Design review of an antibody Fv against guanyl-specific ribonuclease Sa3

Target, ribonuclease Sa3: MFWTGLVPSGSELRRALFKLGLATALASGLATVPALAKPPAAVEQAVALARLPAEAQTMHQLILGGGPFPYAKDGSVFGNFERRLPPRPRGQYREYTVTTPGARNRGARRIVCGGLPPTRPETCFYTDDHYASFRRIEP

Starting Fv, with VH and VL each numbered sequentially: VH: QVQLVQSGAEVKKPGSSVKVSCKASGGSIKSSVVIYSWVRQAPGQGLEWMGGILLGFDKTNYAQKFQGRVTITADESTSTAYMELSSLRSEDTAVYYCARFDVARKDTVWGQGTTVTVSS VL: DIQMTQSPSSVSTSVGDRVTITCRASQDVINLLAWYQQKPGKAPKLLIYDASTLQSGVPSRFSGSGSGTDFTLTISTLQPEDFATYYCQQNYKSVRTFGGGTKVDIK

Here is the predicted structure of the unmutated complex.
């Protein structure tokens, strides 16, 4: 099924699917909704938290603790405008920097978490390529 | 339960520096992410956050008011955090608290406070 | 730095009364707000974190609410041990800030 491994609990995923999947599928004019819109989020892979870099594991703990965060942009709303993650209402994704050892800038590593409140996110995703691809974090 | 014990009271002259220590002991002090914060309280006044250090990230943050005068460090091998305040003035007379926040446990522990008096 | 404005600065009240204290942030702090209690000569004690979650061991007569910029601490039925000064603190930015405090005194 198109949301295996990405299905957060709760109504957020269902509302998001109306915006992404149904618009592309329901123009068929059939009495049927296509078997529930196939093209979900682009996130296809999961990764265990323990297999992520130590810096990602620490940031994940900081997110659950509510900070403080190393960078000014940490905790900012992530818009998901390119729809690489499962859809959520605006303001329900937040981004966080995962420190890259030796880097003089924020680098390309991030965690993006969805759900409210931010200290109890429903799901979190890891990227090491500046939001170009994501893997879902399994705690 | 983790306990924090701070160094003793100090009397300082204007223009000098003070370094206050905060040693963690007891309980389970090992943790994945720990934040030490320093908070001061002048007589009859409210709490004022000065700065903190995020262990594991080697990151420190300071309130703008203290930027350039305060240095916060920690020694993980001795479980001790330090706060040094330089160029002391009479308005720096206060009780200085350290606080330790354990992110995983969502638990904050406070030291007993260190009175610093700045007078001629 | 985020400014936290706490109101009232003091309240004179009686055992059994309901006490409401407010805290306003100069910018959105989501739910990342804590409430502390401090008695004279003592270090502060954490009561509530994440706006509404009671710390372990805190009596249920304490409650917190709010999000964004406006937050409230409520003591539903004041007890003798609740006479103290209360502070909010935002935990959204790495530079934390406290509110100015609310002294709750016996009438």
């Amino acid at each position: 099924m198109f949301w295996t491994g990405l299905v957060p609990s709760g109504s957020e995923l269902r509302r998001a699917l109306f915006k992404l999947g149904l618009a592309t599928a329901l123009a068929s004019g059939l009495a049927t909704v296509p078997a529930l819109a196939k093209p979900p989020a682009a996130v296809e892979q999961a990764v265990a938290l323990a297999r992520l870099p130590a810096e990602a594991q620490t940031m994940h703990q900081l997110i659950l603790g509510g900070g403080p965060f190393p960078y000014a942009k940490d905790g900012s709303v992530f818009g998901n405008f390119e729809r690489r993650l499962p859809p959520r209402p605006r303001g329900q994704y937040r981004e966080y920097t995962v420190t890259t050892p030796g880097a003089r800038n924020r680098g390309a590593r991030r965690i993006v978490c969805g759900g409210l409140p931010p200290t109890r996110p429903e799901t979190c995703f890891y990227t090491d390529d500046h939001y170009a691809s994501f893997r879902r974090i399994e705690p | 339960q983790v306990q924090l014990v701070q160094s003793g009271a100090e009397v300082k002259k204007p223009g000098s520096s003070v370094k206050v220590s905060c040693k963690a002991s007891g309980g389970s002090i090992k943790s994945s992410v720990v934040i030490y914060s320093w908070v001061r309280q002048a007589p009859g006044q409210g709490l004022e956050w000065m700065g903190g250090i995020l262990l594991g990230f080697d990151k420190t943050n300071y309130a703008q008011k203290f930027q350039g005068r305060v240095t916060i460090t920690a020694d993980e091998s001795t479980s001790t955090a330090y706060m040094e305040l330089s160029s002391l003035r009479s308005e720096d007379t206060a009780v200085y608290y350290c606080a330790r926040f354990d992110v995983a446990r969502k638990d904050t522990v406070w030291g007993q406070g260190t009175t610093v008096t700045v007078s001629s | 730095d985020i400014q936290m404005t706490q109101s009232p600065s003091s309240v004179s009240t009686s055992v059994g009364d309901r006490v409401t204290i407010t805290c306003r942030a100069s910018q959105d702090v989501i739910n990342l707000l804590a409430w502390y209690q401090q008695k004279p000569g003592k270090a502060p004690k954490l009561l509530i974190y994440d706006a509404s979650t009671l710390q372990s061991g805190v009596p249920s007569r304490f409650s917190g609410s709010g999000s964004g910029t406006d937050f409230t601490l409520t003591i539903s039925t004041l007890q003798p041990e609740d006479f103290a000064t209360y502070y909010c603190q935002q935990n959204y930015k790495s530079v934390r800030t406290f509110g100015g405090g609310t002294k709750v005194d016996i009438k």

All structures were modelled, and the effects on binding were predicted from those models rather than measured.

The first design changed L to D at VH position 54, S to W at VL position 94 and R to Y at VL position 96. Predicted affinity fell, and no reliable binding pose emerged. VH L54 had rested against target L62, while VL S94 and R96 had hydrogen-bonded to the target backbone at F69 and G67. A charge beside leucine or crowding by the new rings could each have been responsible.

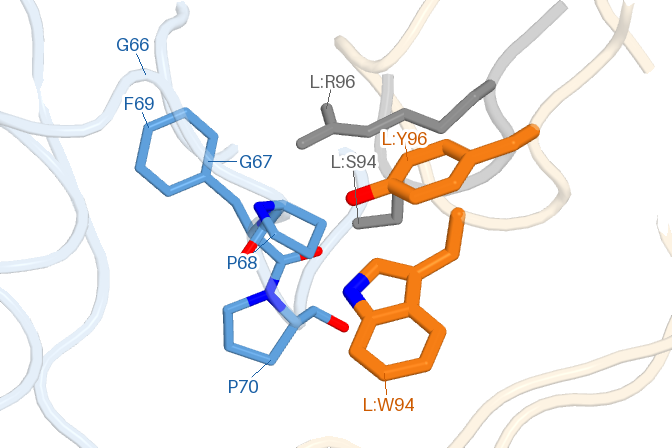
VL S to W at 94 and R to Y at 96 near target G66 to P70, with old side chains gray, new ones orange and target residues blue. Each close-up shows one of several predicted models, with close polar atoms joined by dashes; only those that persist from model to model count as bonds in the text.

Substituting G to V at VH position 56 and F to Y at VH position 57, both in CDR-H2, raised predicted affinity. V56 reached target T58, where glycine had made no stable contact. Y57 kept the phenylalanine's contacts with target T58, P70 and T99 and added L62 as the pose shifted. Fuller coverage of this largely nonpolar surface probably helped, and the pair became the baseline.

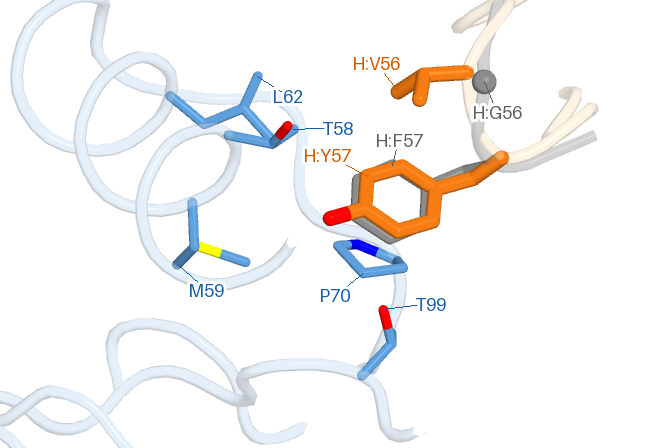
VH G to V at 56 and F to Y at 57 near target T58, L62 and P70, with the old binder overlaid on the new pose.

With V to M at VH position 33 and Y to F at VL position 92, predicted affinity held steady. M33 added target T58 to the valine's contacts with Q61 and L62, while VL F92 only grazed target F69 and G75. The extra reach brought no net benefit, and neither substitution was kept.

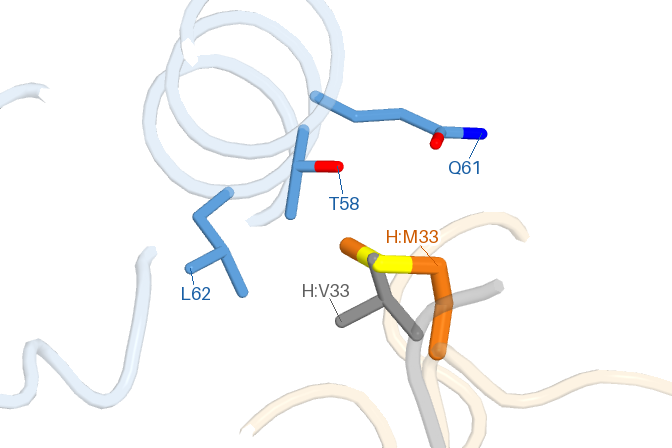
VH V to M at 33 beside target T58, Q61 and L62.

A lone substitution, S to A at VL position 94, left predicted affinity essentially unchanged. This CDR-L3 serine had no stable target contact in the baseline, and alanine merely brushed target P68. The hydroxyl appeared dispensable here, and the baseline stood.

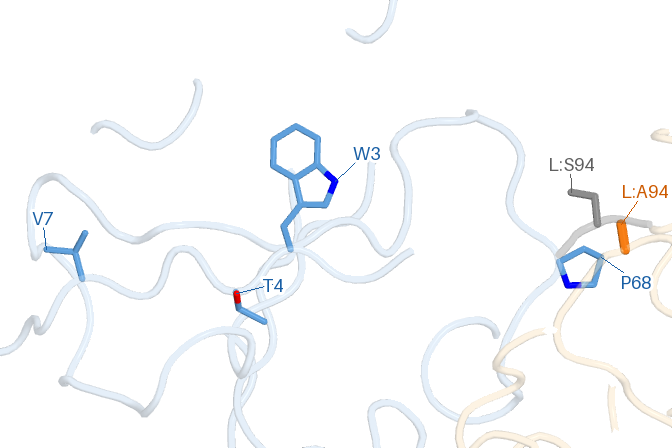
VL S to A at 94 with target W3, T4, V7 and P68.

Predicted affinity fell for the design combining S to I at VH position 37 with D to N at VL position 50. Neither residue at VH 37 engaged the target. VL D50, in CDR-L2, had packed against and hydrogen-bonded to target T119, whereas N50 barely reached it. A carboxylate may be the better partner for that threonine, although an indirect effect of I37 could not be excluded.

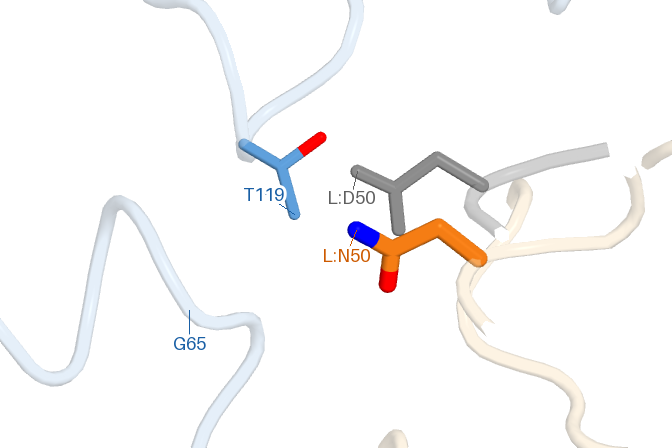
VL D to N at 50 near target G65 and T119.

Changing K to R at VH position 59 and D to E at VL position 50 made little difference to predicted affinity. VH R59 packed against target P70 and hydrogen-bonded to its backbone, where lysine had only skimmed it. VL E50 preserved both kinds of contact with target T119, suggesting that either acid fitted. The baseline was retained.

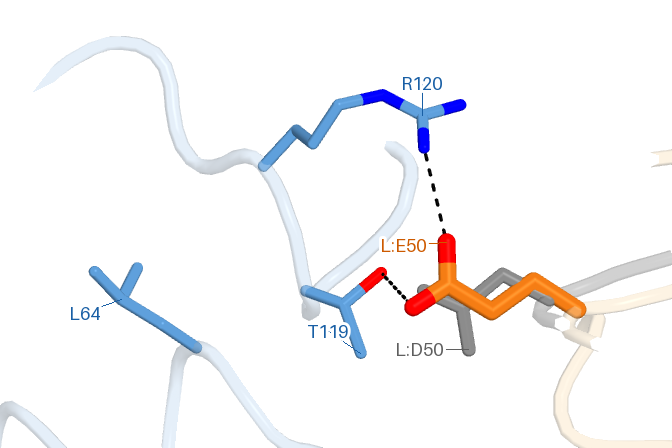
VL D to E at 50 near target L64, T119 and R120.

The next design carried L to V at VH position 54, Y to V at VH position 57 and R to L at VL position 96. Its predicted affinity fell. VH V54 lost the leucine's firm contact with target L62 and P68, and V57 kept T58 and T99 but no longer reached L62 or P70. VL L96 sat more closely against target P68 than arginine had, apparently too little to offset the shorter CDR-H2 side chains.

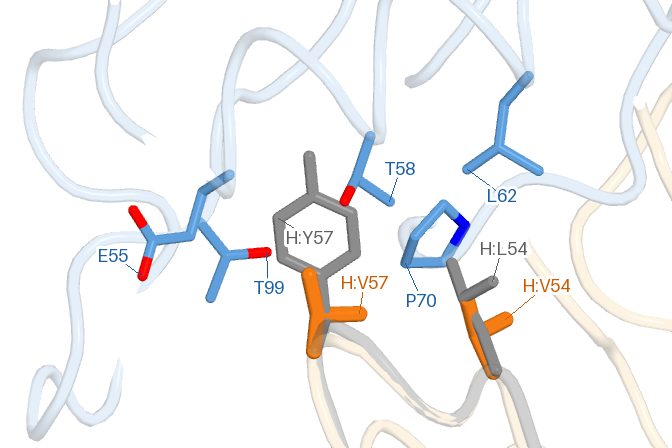
VH Y to V at 57 and L to V at 54 near target T58, L62 and P70, with the old binder overlaid on the new pose.

Y to S at VH position 57, paired with Y to M at VL position 92, lowered predicted affinity. Serine held none of the ring's contacts, and VH L54 and V56 lost target P68 and T58 as the pose moved. VL M92 only grazed target G75 and R94. The missing aromatic ring was the likelier cause.

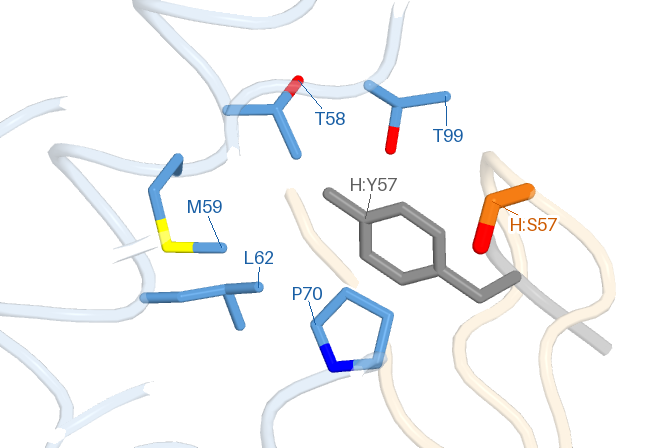
VH Y to S at 57 near target T58, L62, P70 and T99.

On its own, I to L at VH position 35 raised predicted affinity. Both isomers packed against target P68 from CDR-H1, but the pose shifted. VH V103 gained contact with target G65, VL I30 met R94, and VL N31 exchanged contact with P117 for a hydrogen bond to T119. Moving the side-chain branch perhaps let the whole Fv settle better. This became the baseline.

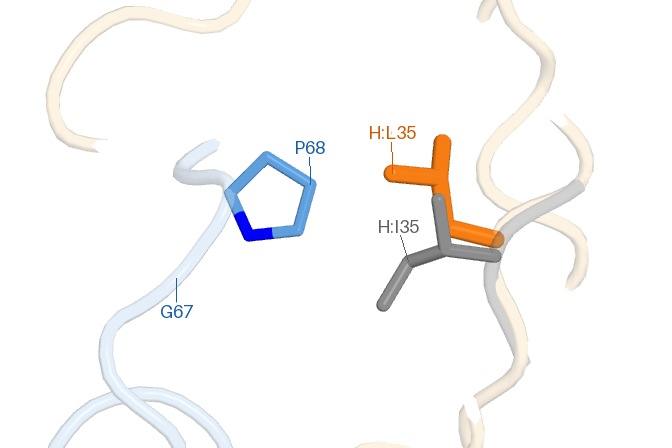
VH I to L at 35 beside target G67 and P68.

Predicted affinity stayed level with L to F at VH position 35, N to L at VL position 31 and S to D at VL position 94. VH F35 still met target P68. VL L31 traded target P118 and the T119 hydrogen bond for P117, while D94 kept the F69 backbone bond that serine made in this baseline and added P68. Gains and losses may have cancelled, and nothing was carried forward.

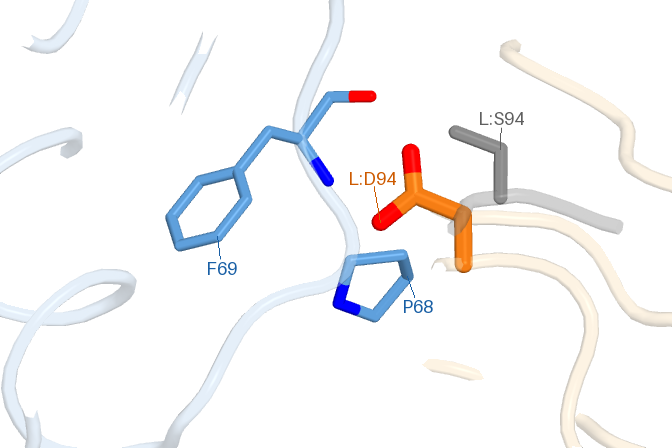
VL S to D at 94 beside target P68 and F69.

When K to Y at VH position 106 was combined with K to L at VL position 93 and S to V at VL position 94, predicted affinity fell. The original residues had hydrogen-bonded to the target backbone at L64, A72 and F69, respectively. VH Y106 still packed against target G65 and VL V94 met P68, but those bonds were gone. Nonpolar contact seemed a poor replacement, though no single substitution could be blamed.

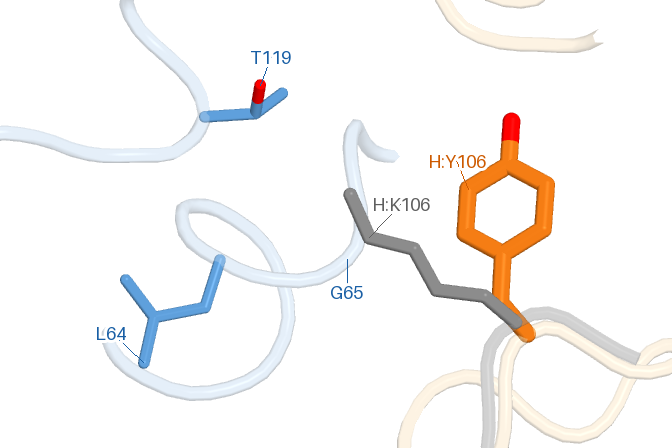
VH K to Y at 106 near target L64, G65 and T119.

In CDR-L1, I to H at VL position 30 and L to N at VL position 32 lowered predicted affinity. H30 kept contact with target R94 and P118 and added a hydrogen bond to R94. However, N32 lost the leucine's packing against target G66, and VL D50 let go of T119. Those losses plausibly outweighed the new bond.

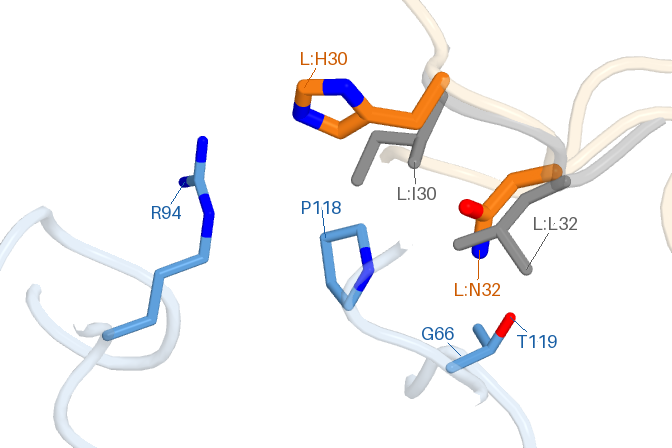
VL I to H at 30 and L to N at 32 near target G66, R94 and T119, with the old binder overlaid on the new pose.

For V to I at VH position 56 with Y to F at VH position 57, predicted affinity fell. Both positions kept their target partners, so their own contacts did not explain the result. Elsewhere, VH S32 lost its hydrogen bond to target Q61 and VH V103 moved from G65 to Q61, hinting at an indirect effect.

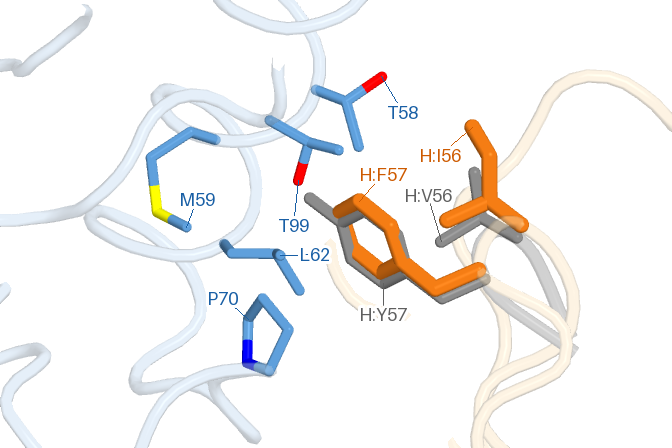
VH V to I at 56 and Y to F at 57 near target T58, L62 and P70.

Another design changed F to L at VH position 101 and Y to K at VL position 92, and predicted affinity rose. VH F101 had grazed target G65 and G67, and VL Y92 had packed against G75, but neither replacement made a stable contact. VH L54 gained target L62 while contacts were lost elsewhere, leaving the improvement unexplained. Both substitutions entered the baseline.

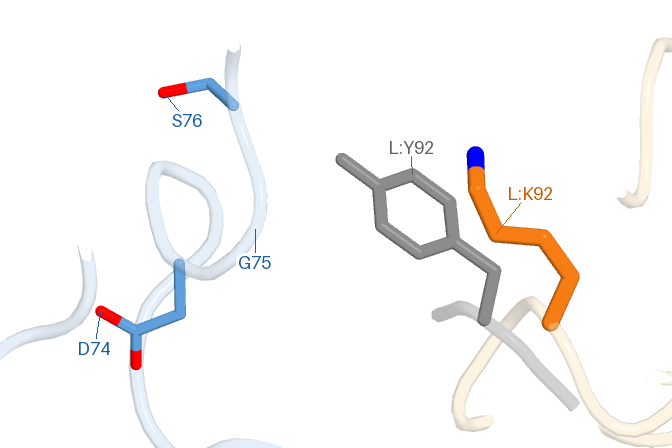
VL Y to K at 92 near target D74, G75 and S76.

Together, V to I at VH position 34, I to E at VL position 30 and S to D at VL position 52 raised predicted affinity. VL E30 gave up packing against target P118 for a salt bridge with R94, and VL D52 lay just within reach of target R120. VH I34 made no stable contact, but in the shifted pose the backbones of VH S31 and V33 hydrogen-bonded to target Q61. Charge pairing and these bonds were both plausible contributors. All three substitutions were carried forward.

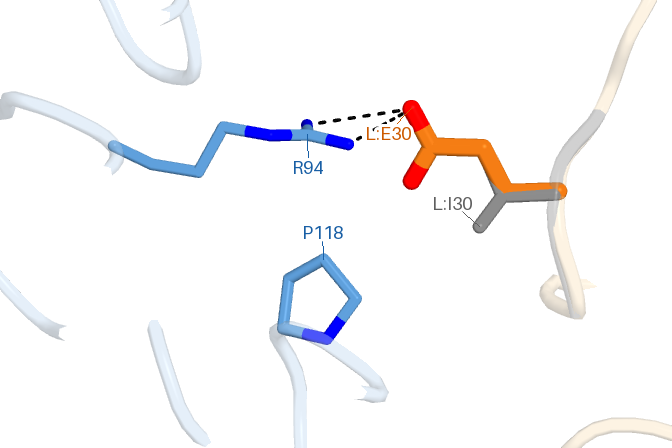
VL I to E at 30 near target R94 and P118, with the old binder overlaid on the new pose.

T to I at VH position 108 and Y to Q at VL framework position 49 left predicted affinity about where it was. Neither position held a stable target contact before or after, and the baseline remained.

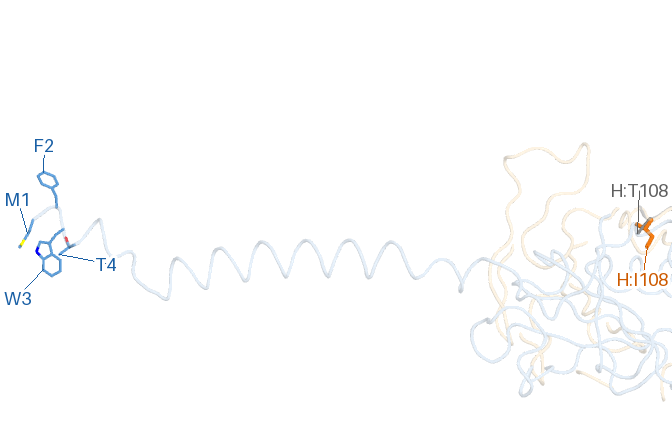
VH T to I at 108 with target M1, F2, W3 and T4.

The best design therefore carried VH I34, L35, V56, Y57 and L101 with VL E30, D52 and K92. Its predicted affinity was far above that of the starting Fv, and its interface was modelled with confidence.

Best design: VH: QVQLVQSGAEVKKPGSSVKVSCKASGGSIKSSVILYSWVRQAPGQGLEWMGGILLVYDKTNYAQKFQGRVTITADESTSTAYMELSSLRSEDTAVYYCARLDVARKDTVWGQGTTVTVSS VL: DIQMTQSPSSVSTSVGDRVTITCRASQDVENLLAWYQQKPGKAPKLLIYDADTLQSGVPSRFSGSGSGTDFTLTISTLQPEDFATYYCQQNKKSVRTFGGGTKVDIK

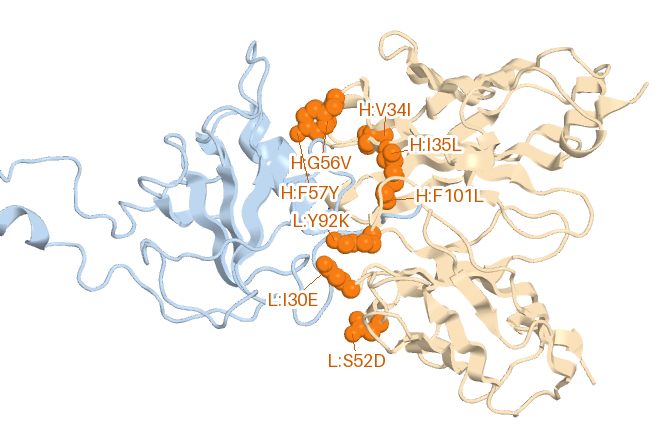
The whole final complex, with the target pale blue, the binder pale orange and side chains that differ from the start as orange spheres.

Overall, the predictions favored nonpolar coverage of target T58, L62, P68 and P70. VH V33, L35, L54, V56 and Y57 supplied it, with K59 against target P70, V103 against L62 and G65, and the CDR-H1 backbone bonding to Q61. Leucine was preferred to isoleucine at VH 35, the only gain traced to a single substitution, and valine at 56 with tyrosine at 57 was the best pairing tried. On the light chain, the predictions favored an acid at VL 30 facing target R94, leucine at VL 32 against G66 and, more tentatively, an acid at VL 50. VL N31 hydrogen-bonded to target T119 but was replaced in one design without net loss. VL K92 ended up close to the like-charged target R94, so it remained an uncertain choice.

The predictions argued against shrinking VH 54 or 57, putting a charge at VH 54, placing aromatics at both VL 94 and 96, and removing several hydrogen bonds to the target backbone at once. Each of these cautions came from combined substitutions, so none was established for a single position.